The target is translation initiation factor IF-2 from Cyanophyceae, possibly a single domain of it: MTESDNQVPELIMVEGVIKRSQIGVGTWTLVGMGRTMEIFRAKPQEILQEGLRVRVTGRIRTDVMTAAMVGPVFEIESFQILK

The starting nanobody, numbered sequentially along its chain: QVQLQESGGGLVAAGGSLRLSCAASGNTFSINRMGWYRQAPGKERELVASINLSGRTDYADSVKGRFTISRDNAKNTVYLAMASLKPEDTAVYYCAARTVPSYSSSGRYSPTRDYWGQGTQVTVSS

Co-folded model of the target and the binder:
């Protein structure tokens, strides 16, 4: 494995629940890791459901600021819906 | 937690071709990088080829242009197409997978882990 991965946010997997924040016009969030994270950029339509349980692989973006400011920003690369 | 099953090894004449397969099972969602390593008698294990979820590949210089790694993410299977085989390619080939750190719904953390197959012998006769 190469050290080049240290220059981008580490790819992680998070099991959590999709929630819609009431801040602003409503923001989709991932509740996992004991915290609420804003889902950033690609928001797959399949997961835009309040209460949906998911596994997501992606990156926590500390270099991104959004208007909603609900918490850390999570950029999803892949997902799996859980039952 | 992850099991890797290799197939496709065997005896082949120099100049020939083989295709190795490695299927991952178990907790496969967290796998990011898969690849092939090889170890010849008396030598250290070396990377042959690897591929991540996005399709980025790395190859050892000794196999560039002759070997191609590919991946079917839906089947959690990685393939190594080996062409123009040489006696020097004779080795046990090991499938490997590397996971990303993960957090369960209860917050339980699992670190990056490496998983290895049992290996499959490739023998290239002159």
């Amino acid at each position: 494995m190469t050290e080049s991965d240290n220059q981008v946010p580490e790819l992680i997997m998070v099991e959590g629940v999709i929630k819609r924040s009431q801040i602003g016009v409503g923001t989709w969030t991932l509740v996992g890791m004991g915290r609420t994270m804003e889902i950033f950029r690609a928001k797959p339509q399949e997961i835009l459901q309040e209460g949906l349980r998911v596994r997501v692989t992606g990156r926590i973006r500390t270099d991104v600021m959004t208007a909603a400011m609900v918490g850390p920003v999570f950029e999803i690369e892949s997902f799996q819906i859980l039952k | 937690q992850v099991q890797l099953q290799e197939s496709g090894g065997g005896l082949v004449a120099a100049g020939g071709s083989l295709r190795l397969s490695c299927a991952a099972s178990g907790n496969t969602f967290s796998i990011n990088r898969m690849g092939w390593y090889r170890q010849a008698p008396g030598k250290e294990r070396e990377l042959v080829a690897s591929i991540n979820l996005s399709g980025r590949t790395d190859y050892a210089d000794s196999v560039k242009g002759r070997f191609t790694i590919s991946r079917d993410n839906a089947k959690n299977t990685v393939y190594l197409a080996m062409a123009s085989l040489k006696p020097e390619d004779t080795a046990v080939y090991y499938c490997a997978a590397r996971t990303v750190p993960s957090y369960s719904s209860s917050g339980r953390y699992s670190p990056t882990r490496d998983y290895w197959g049992q290996g499959t012998q490739v023998t290239v006769s002159s």

None of these binders was made or assayed, so every structure and binding effect is a computed prediction.

## Mutant 1: p.Arg33Lys

Arg33 in CDR1 had no assignable contacts, because the starting nanobody could not be placed reliably on the target. With lysine, predicted affinity increased, and this became the parent sequence. Lys33 only grazed target Glu3, too little to explain the gain.

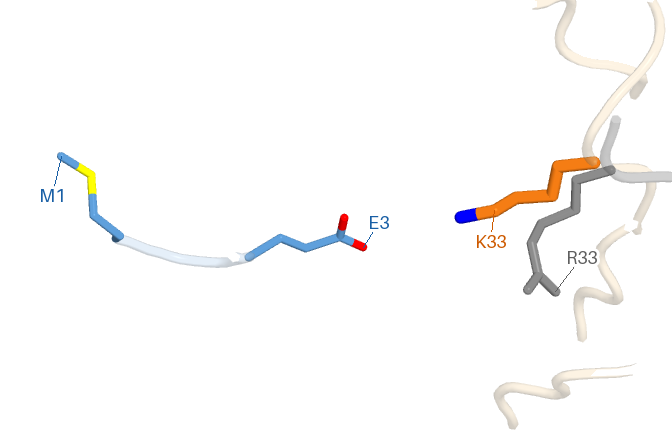
The p.Arg33Lys site with target Met1 and Glu3, showing the old side chain in gray, the new in orange and target residues in blue. These views use one predicted model apiece and draw its polar contacts as dashes; a bond that most other predictions lack is treated as absent in the text.

## Mutant 2: p.Leu53Arg

Leu53 in CDR2 had just brushed target Leu11. Arginine increased predicted affinity and was kept. It formed a salt bridge with target Glu77 and a hydrogen bond to Ser78, probably supplying polar partners that leucine could not. Binder Phe29, Ser30 and Ser104 also gained contacts, while Pro101 left target Ile12.

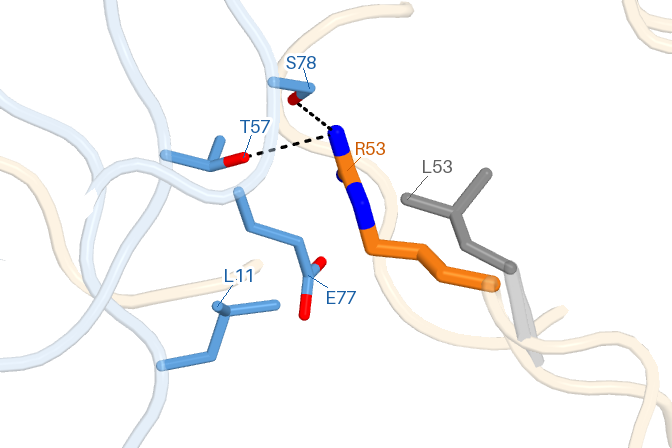
The p.Leu53Arg site with target Leu11, Thr57, Glu77 and Ser78.

## Mutant 3: p.Arg53Trp

Tryptophan replaced the arginine bonded to target Glu77 and Ser78. Predicted affinity decreased, so Arg53 stayed. The ring lay against target Leu11 and Glu77, but that packing apparently could not make up for the salt bridge and hydrogen bond.

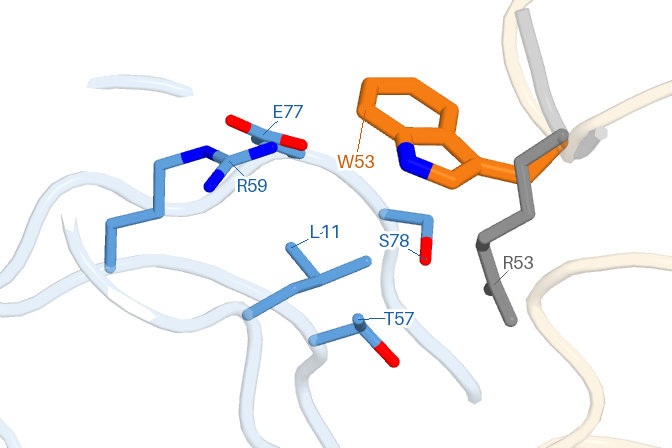
The p.Arg53Trp site with target Leu11, Glu77 and Ser78.

## Mutant 4: p.Phe29Asn

Phe29 in CDR1 had nestled against target Met13 and two strand segments, Arg55 to Thr57 and Ser78 to Gln80. Asparagine brought a large decrease in predicted affinity and was dropped. Asn29 touched target Phe79 and made backbone-mediated hydrogen bonds with Arg55 and Thr57, likely poor compensation for the surface the ring had buried.

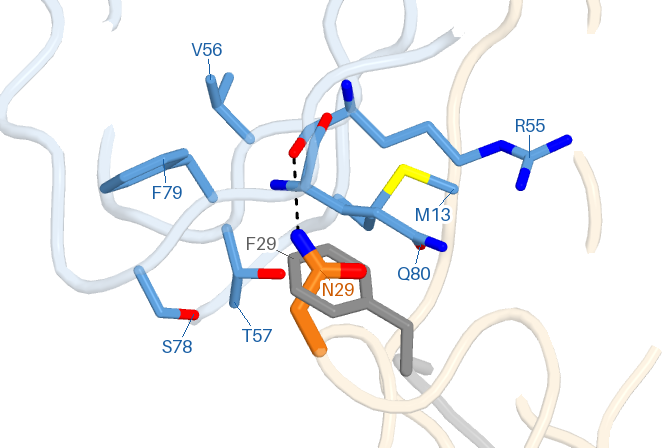
The p.Phe29Asn site with target Met13, Arg55 to Thr57 and Ser78 to Gln80.

## Mutant 5: p.Lys33Met

In the parent sequence, Lys33 rested against target Met1. With methionine, similar in length but uncharged, predicted affinity decreased sharply, and lysine was retained. No reliable binding mode emerged, so a role for the lost charge could only be suspected.

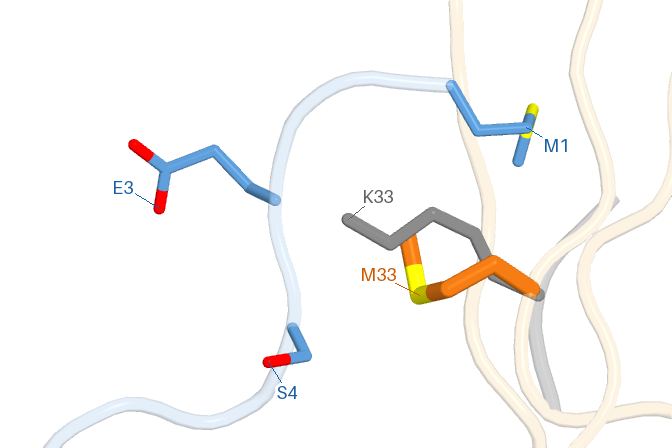
The p.Lys33Met mutant laid onto the parent's pose, with target Met1, Glu3 and Ser4.

## Mutant 6: p.Lys33Tyr + p.Ser106Leu + p.Tyr109Leu

Lys33 had contacted target Met1. In CDR3, Ser106 had skimmed target Met33 and Gly34, and Tyr109 had no consistent partner. The combination decreased predicted affinity and was discarded. Tyr33 scarcely reached target Met1 and Asp5, neither leucine engaged, and binder Ser105 lost its backbone hydrogen bond with target Met33. No single mutation could be blamed.

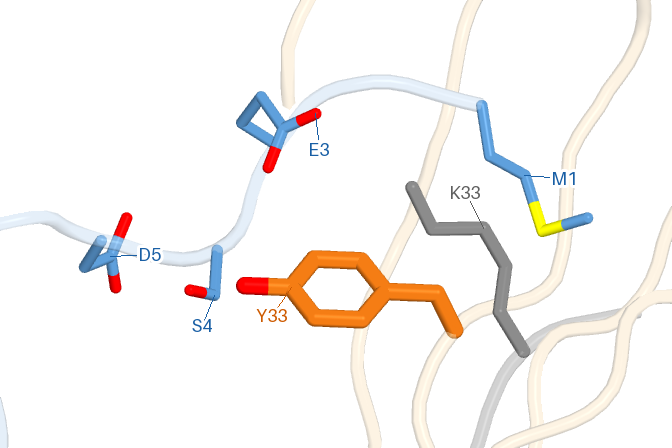
The p.Lys33Tyr site with target Met1, Glu3, Ser4 and Asp5.

## Mutant 7: p.Lys33Arg

The original arginine replaced the lysine lying against target Met1. Predicted affinity decreased, leaving the parent sequence unchanged. Arg33 held no lasting contact, which suggested that positive charge alone was insufficient and lysine's shape also mattered.

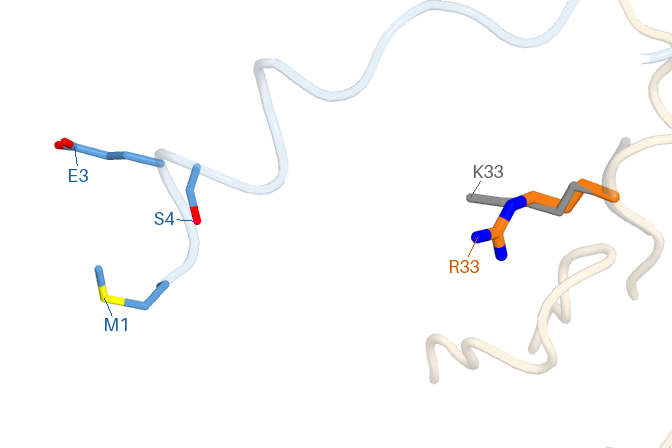
The p.Lys33Arg site with target Met1, Glu3 and Ser4.

## Mutant 8: p.Phe29Ser

Serine replaced the ring spanning target Met13 and the strands around Val56 and Phe79. A steep decrease in predicted affinity followed, and Phe29 stayed. The mutant could not be positioned with confidence. As with asparagine, a small polar residue seemed unable to stand in for broad hydrophobic packing.

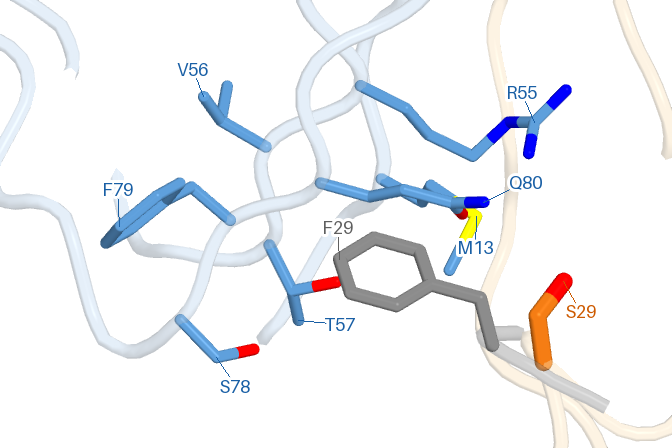
The p.Phe29Ser site with target Met13, Arg55 to Thr57 and Ser78 to Gln80.

## Mutant 9: p.Ser104Tyr

Ser104 in CDR3 had shared a backbone hydrogen bond with target Met33. Predicted affinity increased greatly, and tyrosine entered the parent sequence. Tyr104 packed against target Met13 and Glu15, and binder Pro101 regained target Ile12. Binder Ser105 traded backbone pairing with target Glu15 and Met33 for new hydrogen bonds to Glu15. The gain plausibly came from both the ring's packing and the resettled loop.

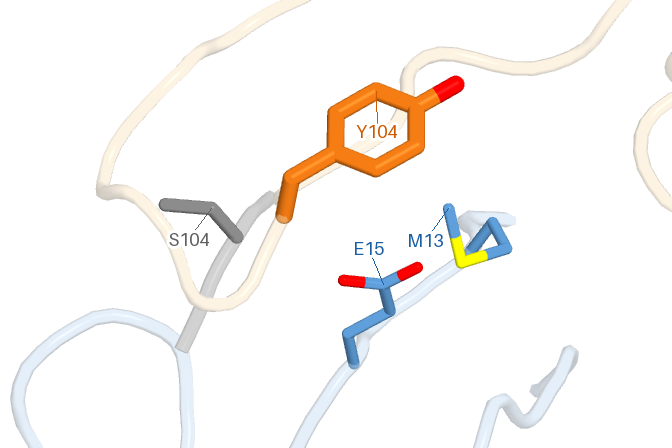
The p.Ser104Tyr site with target Met13 and Glu15.

## Mutant 10: p.Ser30Ile + p.Gly35Arg + p.Tyr103Phe

In CDR1, Ser30 had lightly touched target Met13, and Gly35 had grazed target Met1. Tyr103 in CDR3 had packed against target Ile12 and Met33 while pairing with the backbone of Met13 and Glu15. Together the mutations increased predicted affinity, and all were carried forward. Ile30 settled onto target Met13, binder Arg35 just reached target Glu3, and Phe103 preserved the tyrosine's contacts. Better hydrophobic cover of Met13 was a plausible cause, although no mutant isolated it.

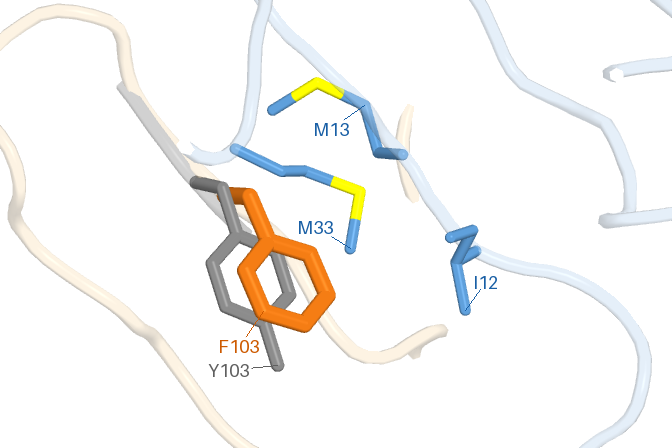
The p.Tyr103Phe site with target Ile12, Met13 and Met33.

## Mutant 11: p.Ser102Phe

Ser102 in CDR3 had sat against target Met13. Phenylalanine decreased predicted affinity substantially and was rejected. It reached target Met13, Glu15 and Arg55, and new contacts appeared elsewhere, but binder Phe29 lost target Val56, Thr57 and Ser78. The added bulk may have levered that ring partly off its site.

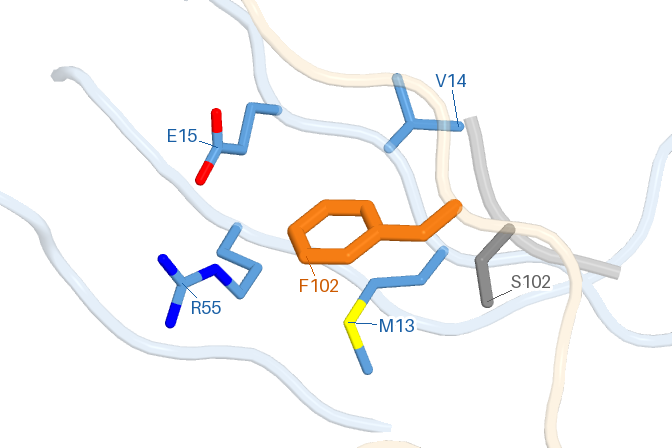
The p.Ser102Phe site with target Met13, Val14, Glu15 and Arg55.

## Mutant 12: p.Arg98Val

Arg98 in CDR3 had made no persistent target contact. Predicted affinity was essentially unchanged with valine, and the parent sequence was kept. Val98 found no partner either, consistent with a position contributing little to the interface.

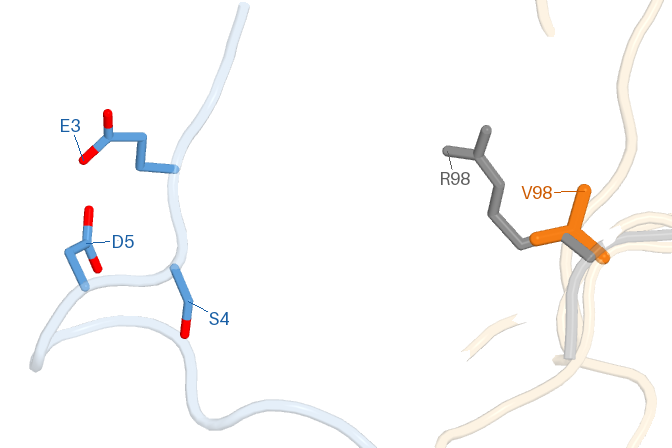
The p.Arg98Val site with target Glu3, Ser4 and Asp5.

## Mutant 13: p.Ser102Trp

Tryptophan replaced the small serine beside target Met13. The result was a large decrease in predicted affinity, so Ser102 remained. Trp102 contacted target Met13, Glu15 and Arg55 and hydrogen-bonded to Glu15, yet binder Arg53, Tyr104 and Ser105 each lost packing. A large ring again seemed to gain contacts at the expense of existing ones.

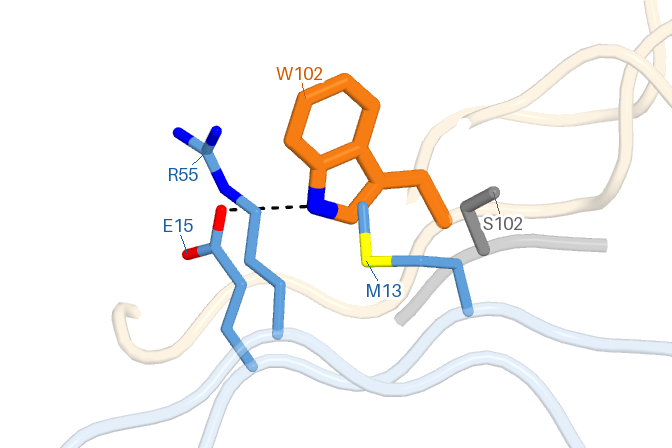
The p.Ser102Trp site with target Met13, Glu15 and Arg55.

## Mutant 14: p.Phe103Tyr + p.Tyr104Ser + p.Ser105Asp

Phe103 had lain against target Ile12 and Met33, Tyr104 had covered target Met13, and Ser105 had hydrogen-bonded to target Glu15. Predicted affinity decreased, and the set was dropped. Tyr103 kept the same contacts, but Ser104 only brushed target Glu15. Asp105 formed a salt bridge with the target's Arg53 while putting its negative charge near Glu15. Lost packing and repulsion could each have contributed.

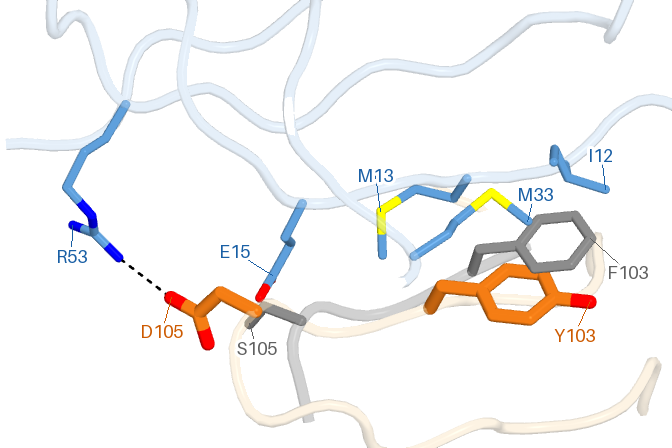
The p.Phe103Tyr + p.Ser105Asp sites with target Ile12, Met13, Glu15, Met33 and Arg53.

## Mutant 15: p.Phe103Leu

Leucine replaced the ring resting on target Ile12 and Met33. It decreased predicted affinity and was not kept. The backbone bonds to target Met13 and Glu15 survived, but the binder shifted and Leu103 met the target's Arg35 instead. Hydrophobicity alone apparently could not replace the ring's size and shape.

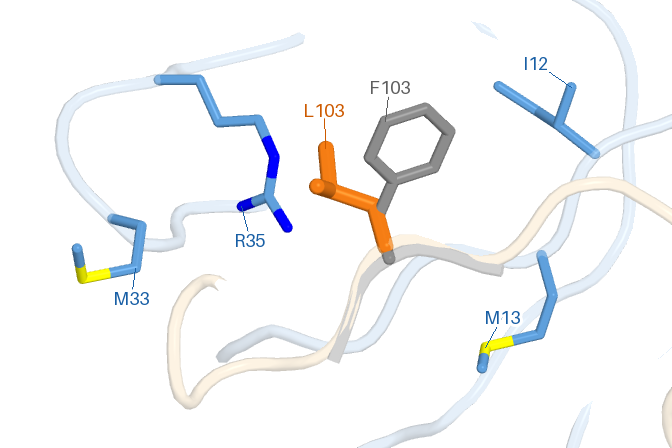
The p.Phe103Leu site with target Ile12, Met13, Met33 and Arg35.

## Mutant 16: p.Arg53Ile

Binder Arg53 had hydrogen-bonded to target Thr57 and Ser78 and formed a salt bridge with Glu77. With isoleucine, predicted affinity decreased, so arginine stayed. Ile53 made only glancing contact with target Leu11 and Glu77. Like leucine and tryptophan, it probably suffered from lacking arginine's charged, hydrogen-bonding tip.

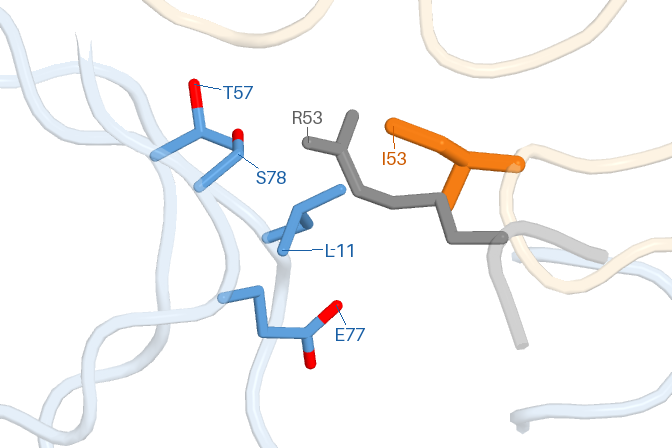
The p.Arg53Ile site with target Leu11, Thr57, Glu77 and Ser78.

## Mutant 17: p.Tyr104Ser

Tyr104, which covered target Met13, was reverted on its own. Predicted affinity decreased, and tyrosine was retained. Ser104 hardly reached target Glu15, and binder Ser105 lost packing and a hydrogen bond there. The ring therefore seemed to help position its neighbor, and its removal may have accounted for much of the decrease in mutant 14.

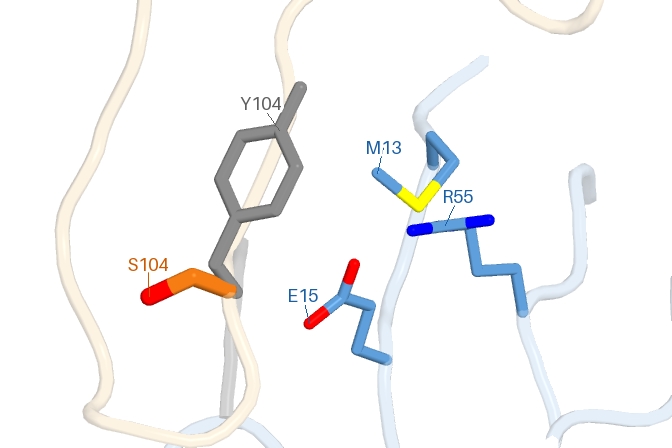
The p.Tyr104Ser site with target Met13, Glu15 and Arg55.

## Mutant 18: p.Ser102Pro

Proline took the place of the serine touching target Met13. Predicted affinity decreased sharply, and the mutation was discarded. Pro102 only skimmed target Met13 and Met33, binder Phe103 lost its backbone bond with target Glu15, and binder Phe29 and Pro101 lost packing. Proline's constrained backbone probably distorted the loop's pairing with the target strand.

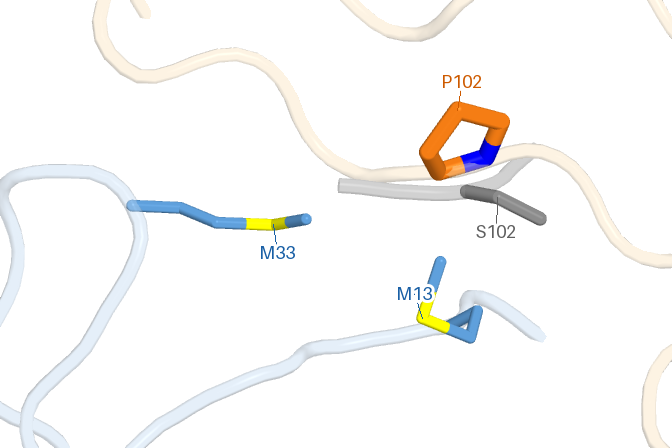
The p.Ser102Pro site with target Met13 and Met33.

## What the predictions favored

Mutant 10 was the best overall, with a confidently modelled interface and predicted affinity far above the start. It carried p.Ser30Ile + p.Arg33Lys + p.Gly35Arg + p.Leu53Arg + p.Tyr103Phe + p.Ser104Tyr.

Its sequence: QVQLQESGGGLVAAGGSLRLSCAASGNTFIINKMRWYRQAPGKERELVASINRSGRTDYADSVKGRFTISRDNAKNTVYLAMASLKPEDTAVYYCAARTVPSFYSSGRYSPTRDYWGQGTQVTVSS

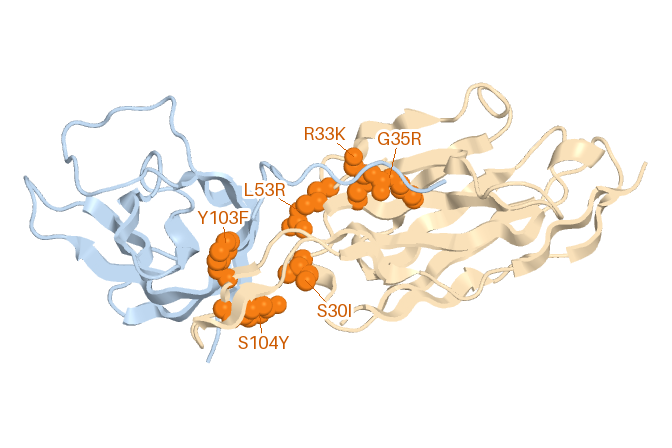
The final complex, with the target pale blue, the binder pale orange and side chains that differ from the start as orange spheres.

The predictions favored a CDR3 paired with the target strand at Met13 and Glu15 through the backbone of binder Pro101 and Phe103, with Val100 packed alongside. That loop did best with a small serine at 102, an aromatic ring at 103 against target Ile12 and Met33, and tyrosine at 104 over target Met13. Neutral Ser105 supplied hydrogen bonds to target Glu15.

Outside CDR3, they favored Phe29 lying across the target's strands and Arg53 bonding to target Thr57, Glu77 and Ser78. Ile30 added cover on target Met13, though its separate contribution was untested. Lysine was preferred at binder position 33 for reasons the contacts left unclear.

The changes to avoid, by these predictions, were small polar residues at binder position 29, hydrophobic residues at 53, large rings or proline at 102, and loss of the ring at 103 or 104.